Side-chain substitutions in a nanobody directed at a Hoeflea PilZ domain-containing protein

A tyrosine on a strand of the target, offering both an aromatic ring and a hydroxyl group, was the most distinctive residue of the site. Nearby, a loop presented a mixture of basic and hydrophobic side chains. The target was a PilZ domain-containing protein from Hoeflea, possibly represented by a single domain, and the binder was a nanobody (VHH). However reasonable they appear, all the structures and binding effects described here were computed, and none was measured.

Target sequence: MPSQHAAATSSSNYLTRMALDQQERKWPRRDCSVLFNIFFMRKGVRQISKAQLRVFNISEGGLLATSRRTDIPDNFYISIGDKQMLIACAIVGRQDGMLNIRFLHDLPTVFIDVVASLQDPFALLE

Starting nanobody: QVQLVESGGGLVQPGGSLRLSCAASGFTSFFYVDNWVRQPPGKGLEWVSGITFDGVFITYADSVEGRFTIIRDNDKKMVYLQMTSLKTEDTAVYYCARYEIHFIPKDTEHEGQGTQVTVSS

The two are predicted to dock like this:
Amino acid sequence: MPSQHAAATSSSNYLTRMALDQQERKWPRRDCSVLFNIFFMRKGVRQISKAQLRVFNISEGGLLATSRRTDIPDNFYISIGDKQMLIACAIVGRQDGMLNIRFLHDLPTVFIDVVASLQDPFALLE
Amino acid sequence: QVQLVESGGGLVQPGGSLRLSCAASGFTSFFYVDNWVRQPPGKGLEWVSGITFDGVFITYADSVEGRFTIIRDNDKKMVYLQMTSLKTEDTAVYYCARYEIHFIPKDTEHEGQGTQVTVSS
């Protein structure tokens, strides 16, 4: 049998990338199902645009999510609570309708654990 | 009361440089975008540049990218527009505008009185 690495054509390139990505993460991802409000600037538009992310998993360094919007730029903010928390974000990957998102500054572990424990997916929209 | 006050406009030759200033006062919002917009003679408003409240995200109109730089100094509550390689097409009244995110009531927008920039030989 070829080695796992030597068998890499298109599908084992995918598996190799998954293994390397997991090894490169500083923080484990927690499953969660919350919605986040986001806002962003768009070129040529002086009003802020607003959307929502549906989160699948989250860590101190980033999250995996989707949105019904197809025009979310690479840079945006997550807004939590009535002006209480703003998280600067960058999209680092777009694949199969999913957004791989990095926080510009790592978030506290206790906050991530609270977010991942939320049962109401709408809990952070207010 | 909230206020945006522009300054630094004037007459400059083509190829010259000018820095516009916008002083913000009285605002209590934490989430906003500051924009420069301009109105050329006899034309409508044209968006020039935008910067977020924390200075992390910045955008420019294609017509000014590479020539203009938007700068934020939150300690002084100032936004600047550094203009270089000015062209006659840049002649306009330049306005500073702030777009604020509010949950209650709705989002609000504020605009200063404007400052005239004239680029002429």

Residues were numbered sequentially along each chain, without an antibody numbering scheme. In the starting model, binder T52, F53, D54 and F57 gathered around that tyrosine, Y77, while binder N35, W47 and E109 met R46 in the target loop. Each variant was compared with the parent sequence, meaning the best design up to that point.

1. The first variant combined V to A at position 33 with D to Y at position 54. V33 had rested against target M41 and I48, and D54 had hydrogen-bonded to target Y77. The pair was predicted to impair binding and was not kept. No reliable pose emerged. Reduced hydrophobic contact and a lost hydrogen bond were both possible causes, but could not be separated.

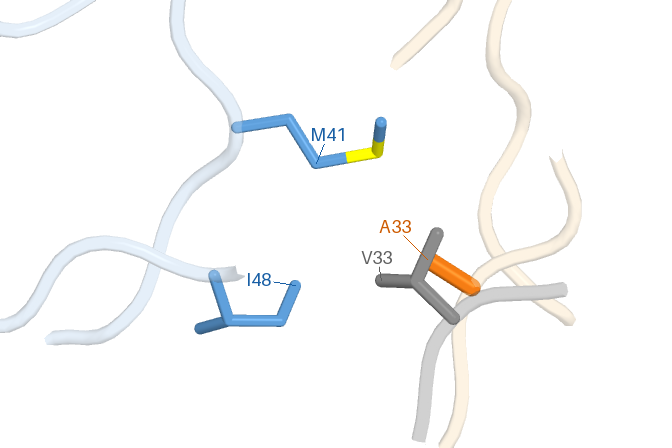
V to A at position 33 beside target M41 and I48, with the old side chain in gray, the new one in orange and target residues in blue. Throughout, dashed lines are the polar contacts of just the one model drawn; some don't hold up in repeat predictions, and the text doesn't count them.

2. The substitution F to Y at position 57 added a hydroxyl to a ring that lay against target N75, F76 and Y77. The modelled interface deteriorated, and the parent sequence stood. The variant could not be placed with confidence, although a polar group may have been costly to bury against this strand.

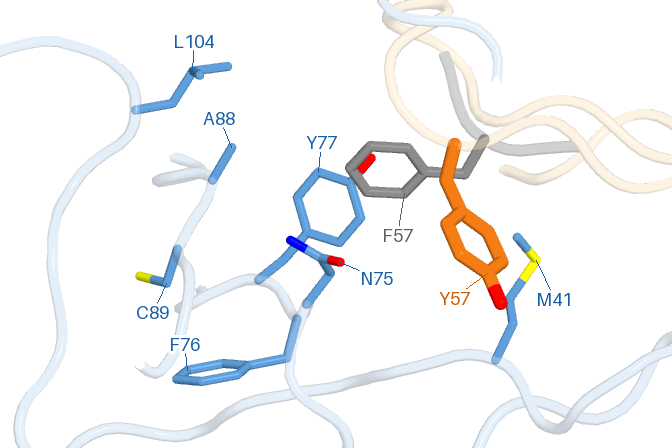
F to Y at position 57, with target N75, F76, Y77 and their neighbours.

3. Y to Q at position 99 was paired with E to Q at position 109. Y99 had contacted target Q47 and I48, and E109 had formed a salt bridge with target R46. Together they were predicted to be harmful, and neither was retained. The pose was uncertain, so the cost could have reflected the missing ring, the missing charge or both.

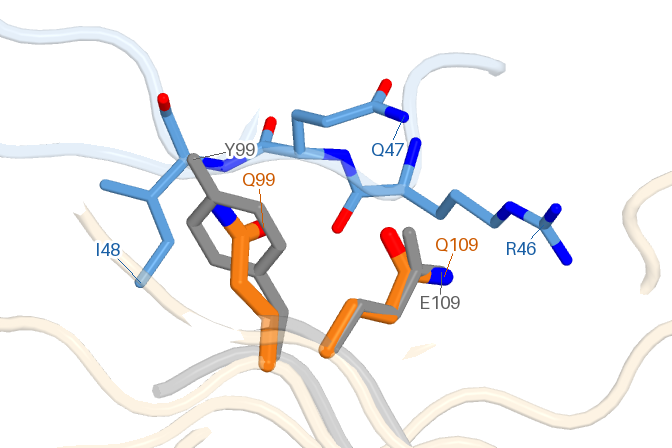
Y to Q at position 99 and E to Q at position 109, overlaid on the parent pose beside target R46, Q47 and I48.

4. This variant carried Y to F at position 32 and D to N at position 107. Y32 had no consistent target partner, whereas D107 had formed a salt bridge with target K50. Predicted binding weakened, leaving the parent sequence in place. No dependable pose was obtained. Neutralising the aspartate was a plausible cause, but position 32 could also have contributed.

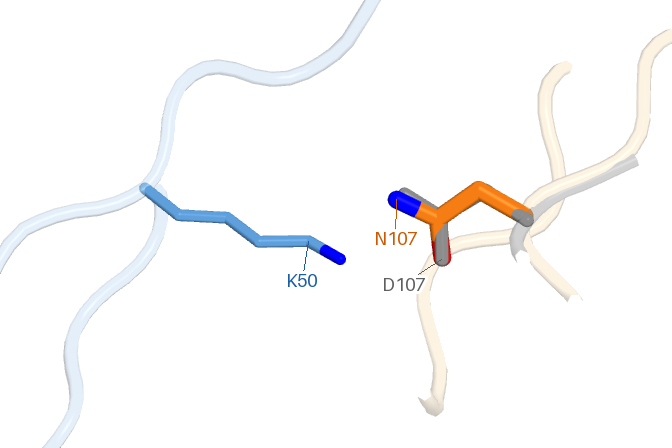
D to N at position 107, overlaid on the parent pose beside target K50.

5. V to L at position 56 accompanied F to P at position 103. V56 had only grazed target Y77 and L104, and F103 had leaned on target K83. The modelled interface improved greatly, and this variant became the parent sequence. L56 brushed target Y77 and A88, and P103 made no lasting contact, so the contacts did not explain the gain. Proline may have favoured a suitable loop shape, but neither substitution was tested alone.

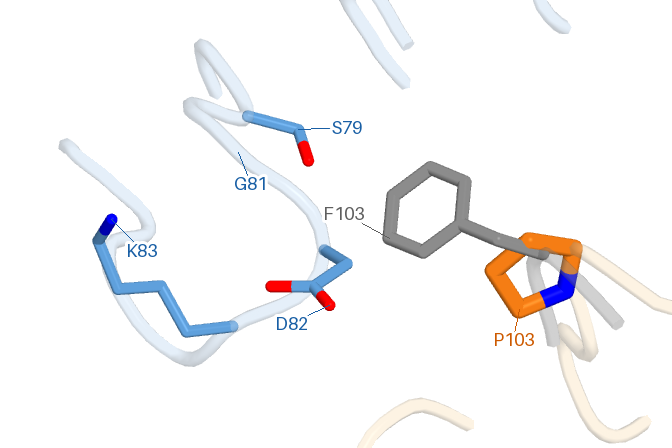
F to P at position 103, near target S79, G81, D82 and K83.

6. With Y to L at position 99, a branched aliphatic side chain replaced the ring that met target Q47 and I48. This was predicted to impair binding severely and was discarded. L99 still reached both residues, but binder V33 lost its packing against target I48, as did binder N35 against target R46. The larger tyrosine probably supported the fit of its neighbours as well as its own.

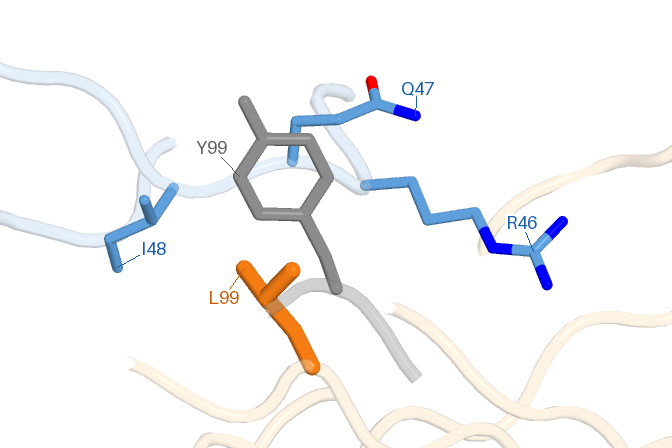
Y to L at position 99, with target R46, Q47 and I48.

7. N to E at position 35 altered a residue that had lain against target R46 and hydrogen-bonded to its backbone. The substitution was predicted to be harmful, so asparagine stayed. E35 formed a salt bridge with target R46 and a hydrogen bond to the backbone of target Q47, but the original hydrogen bond disappeared, along with the packing of binder E109 against the arginine. The two glutamates may have competed for one partner.

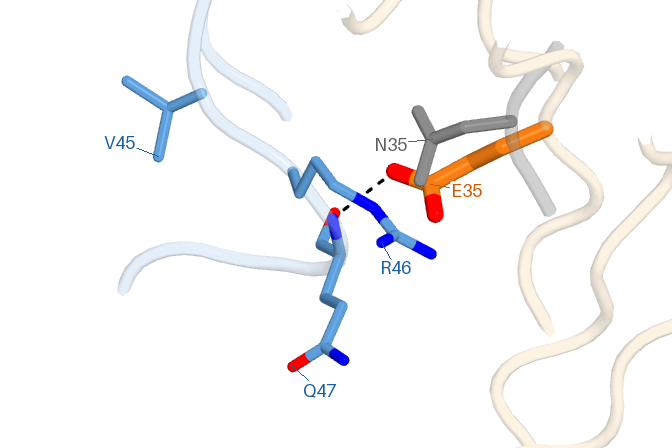
N to E at position 35, with target V45, R46 and Q47.

8. S to G at position 29 was combined with F to L at position 53. S29 had made no regular target contact, while F53 had touched target Y77 and L86. The modelled interface deteriorated, and the pair was set aside. Neither new residue held a steady contact. Binder F30 gained target Q84 and L86, while binder E109 left target R46 for Q47, suggesting that the nanobody had shifted, perhaps for want of the ring at position 53.

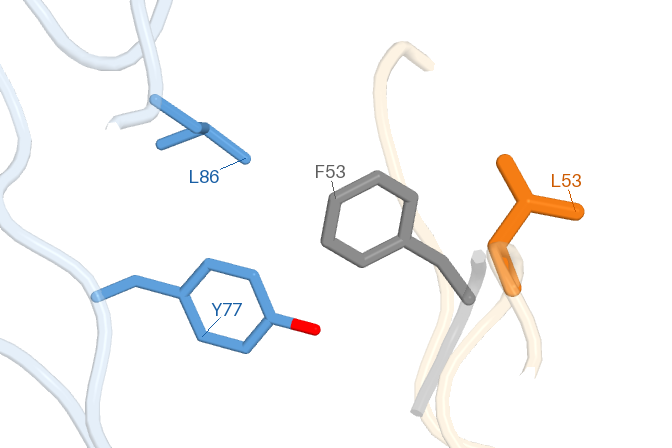
F to L at position 53, with target Y77 and L86.

9. Y to K at position 32 placed a positive charge where the ring had just reached target I48. It was predicted to be very harmful and was not adopted. The model gave no trustworthy pose. So marginal a contact hardly explained the effect, but the tyrosine may have braced its own loop, or lysine may have been repelled by this basic site.

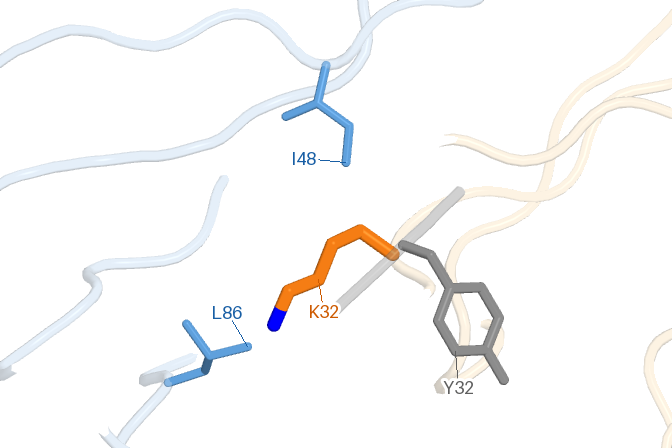
Y to K at position 32, overlaid on the parent pose near target I48 and L86.

10. F to L at position 57 removed the aromatic ring beside target N75, F76 and Y77. This was predicted to impair binding, and phenylalanine remained. L57 kept target N75 and Y77 but lost F76, and binder F53 parted from Y77. A flat ring apparently organised the packing around the target tyrosine better than leucine did.

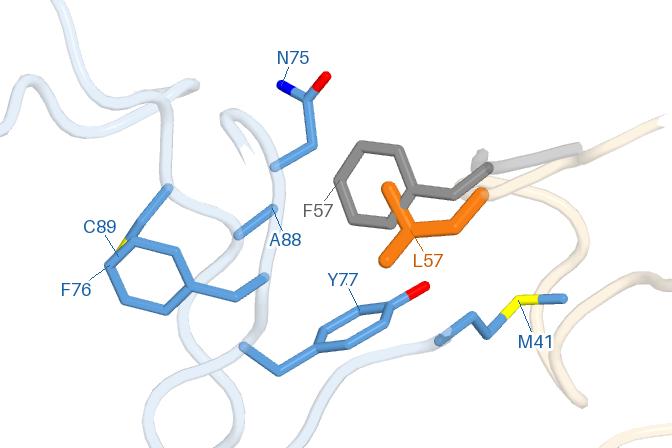
F to L at position 57, with target N75, F76, Y77 and nearby residues.

11. I to Y at position 101 enlarged a side chain that had sat against target F39 and I48. The modelled interface deteriorated sharply, and the parent sequence was unchanged. No pose could be assigned with confidence, but tyrosine may have been too bulky for this hydrophobic patch.

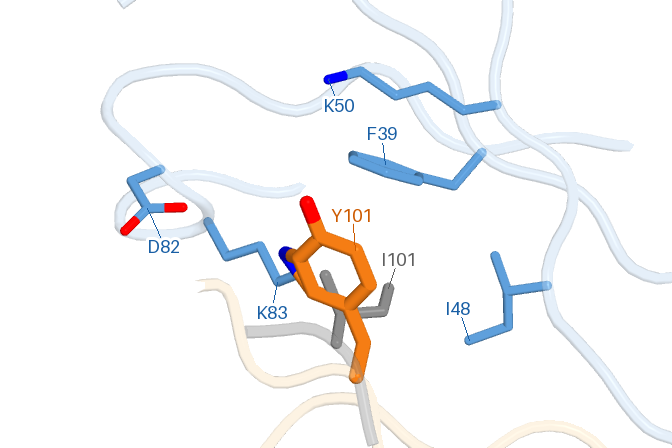
I to Y at position 101, with target F39, I48, K50, D82 and K83.

12. L to V at position 56, a reversion, was joined to Y to L at position 99. L56 had lightly touched target Y77 and A88, and Y99 had rested on target Q47 and I48. The combination was predicted to be strongly harmful and was dropped. Its pose was unresolved. Leucine at position 99 had carried a large penalty alone in variant 6, so little could be inferred about position 56.

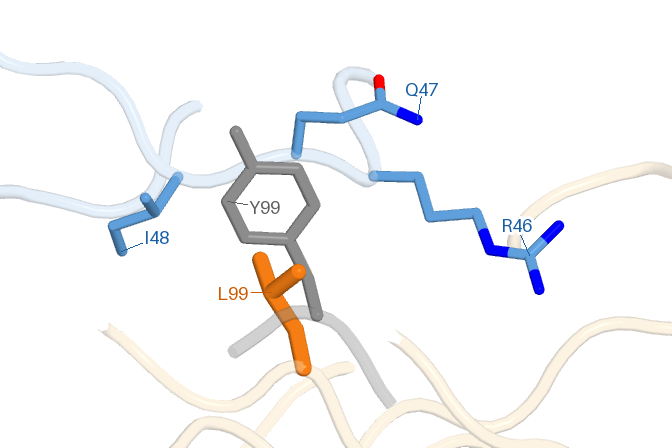
Y to L at position 99, beside target R46, Q47 and I48.

13. P to G at position 105 changed a residue with no persistent target contact. It was predicted to improve binding and entered the parent sequence. G105 likewise had no steady partner, leaving the gain unexplained by contacts. A freer backbone may have allowed the surrounding loop to settle more comfortably.

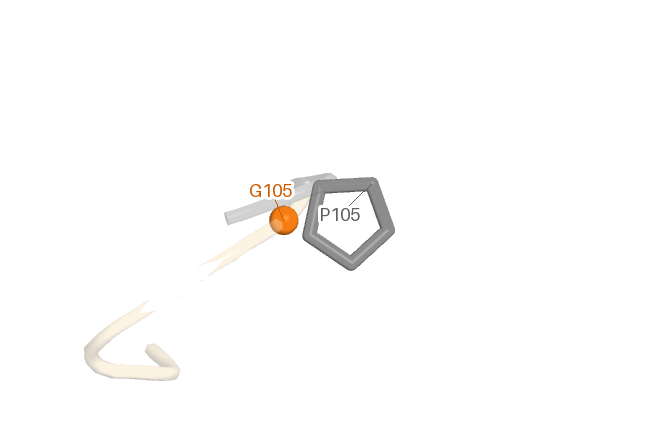
P to G at position 105, with the earlier binder overlaid on the new pose and no target residue near enough to be drawn.

14. S to G at position 29 came together with I to T at position 58. S29 had lacked a stable target partner, and I58 had skimmed target M41. The pair was predicted to be helpful, and both were carried forward. Contacts at these positions stayed the same, and binder F57 lost target F76, which offered no evident explanation. Glycine at position 29 had also appeared in variant 8, but never alone, so neither substitution could be credited.

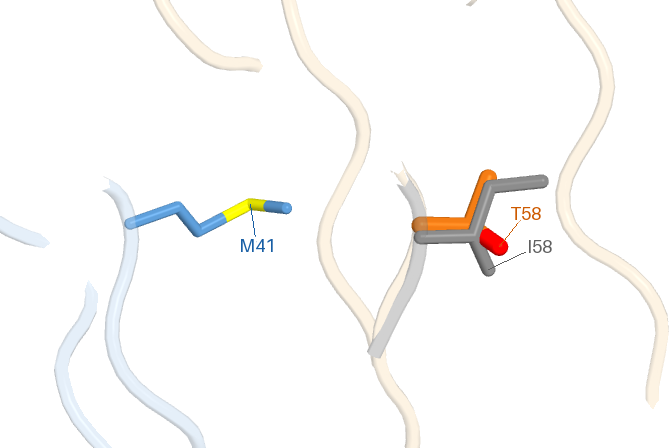
I to T at position 58, beside target M41.

15. F to Y at position 57 was coupled with E to H at position 109. F57 had contacted target N75, Y77 and L104, and E109 had paired with the charge of target R46. The modelled interface deteriorated markedly, and the variant was rejected. Y57 met target N75, F76 and Y77 and hydrogen-bonded to the backbone of target C89, while H109 found no steady partner. The lost salt bridge probably mattered, although tyrosine alone had also been unfavourable in variant 2.

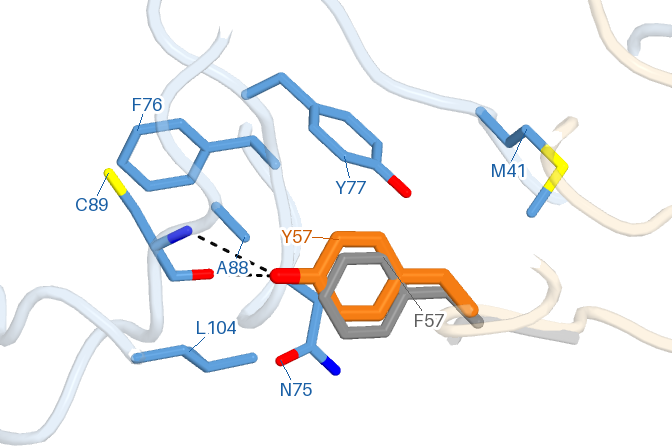
F to Y at position 57, with target residues including N75, F76, Y77, C89 and L104.

16. F to W at position 30 enlarged a ring that lay against target K83, Q84 and L86. The substitution was predicted to be harmless but of no clear benefit, so the parent sequence was kept. W30 touched target F39, K83 and L86 and hydrogen-bonded to the backbone of K83. These additions perhaps only offset the loss of target Q84.

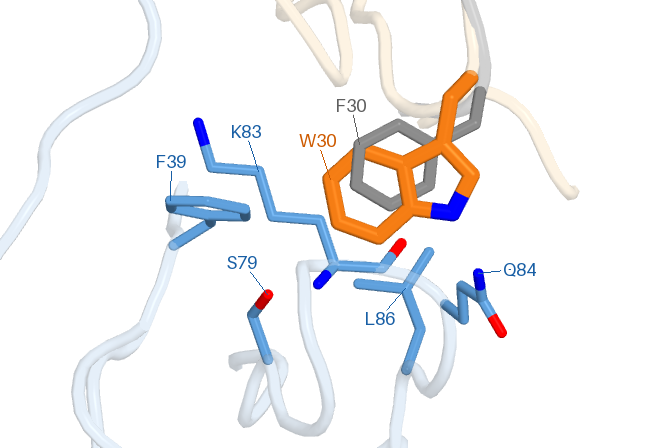
F to W at position 30, with target F39, S79, K83, Q84 and L86.

17. F to E at position 30 was paired with I to Y at position 101. F30 had covered target K83, Q84 and L86, and I101 had contacted target F39, I48, K50 and K83. The pair was predicted to impair binding and was not retained. E30 scarcely reached target K83, Y101 kept only target K50, and binder F31 lost target I48 and Y77. Diminished hydrophobic packing was the likely cause. The penalty was smaller than in variant 11, but the parent sequences differed, so this did not establish a benefit from glutamate.

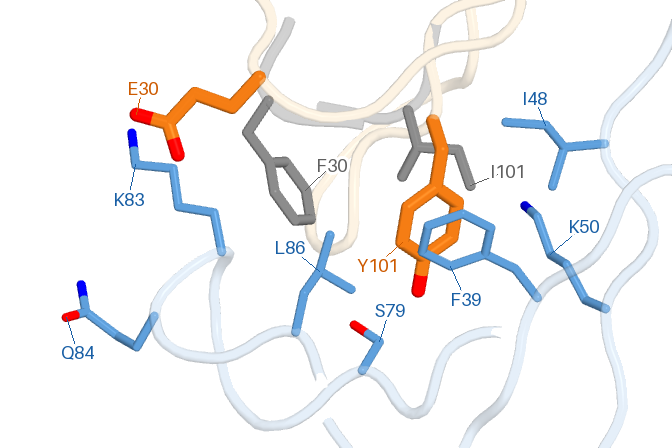
F to E at position 30 and I to Y at position 101, with target residues including F39, I48, K50, K83, Q84 and L86.

The best design overall was variant 14, which had a confidently modelled interface and was predicted to bind far better than the starting nanobody. It carried S to G at position 29, V to L at position 56, I to T at position 58, F to P at position 103 and P to G at position 105.

Final nanobody: QVQLVESGGGLVQPGGSLRLSCAASGFTGFFYVDNWVRQPPGKGLEWVSGITFDGLFTTYADSVEGRFTIIRDNDKKMVYLQMTSLKTEDTAVYYCARYEIHPIGKDTEHEGQGTQVTVSS

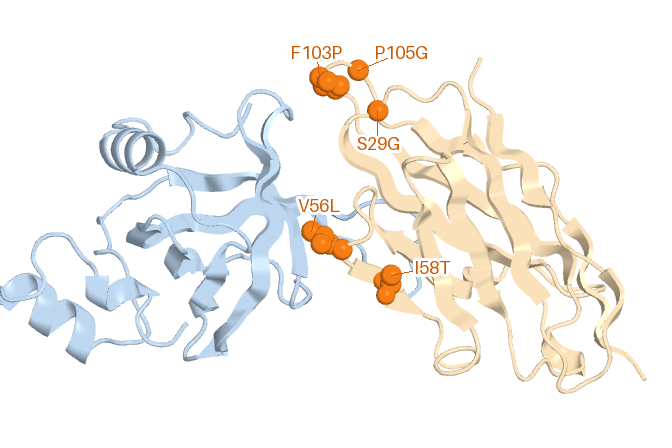
The final complex, with the target in pale blue, the binder in pale orange and the side chains that differ from the start as orange spheres.

The predictions favoured a binder that combined close hydrophobic packing with acidic partners for the target's basic residues. Around target Y77, they favoured phenylalanine at binder positions 53 and 57, with hydrogen bonds from T52 and D54. Around target I48, the interface rested on binder F31, V33, an aromatic Y99 and a branched I101, while either phenylalanine or tryptophan served at position 30. Binder W47 and a neutral N35 met the target loop at R46. Salt bridges joined binder D62 to target K43, binder D107 to target K50, and binder E109 and E111 to target R46, although several of these residues were never varied, or never varied alone.

The predicted gains came from positions with little direct contact, possibly through loop shape. The clearest substitutions to avoid were leucine at 99, tyrosine at 101 and lysine at 32, followed by glutamate at 35 and tyrosine or leucine at 57. Every pair that removed an acid at 54, 107 or 109 was also disfavoured. On this target, the predictions favoured preserving the existing packing over adding a hydrogen bond or salt bridge at its expense.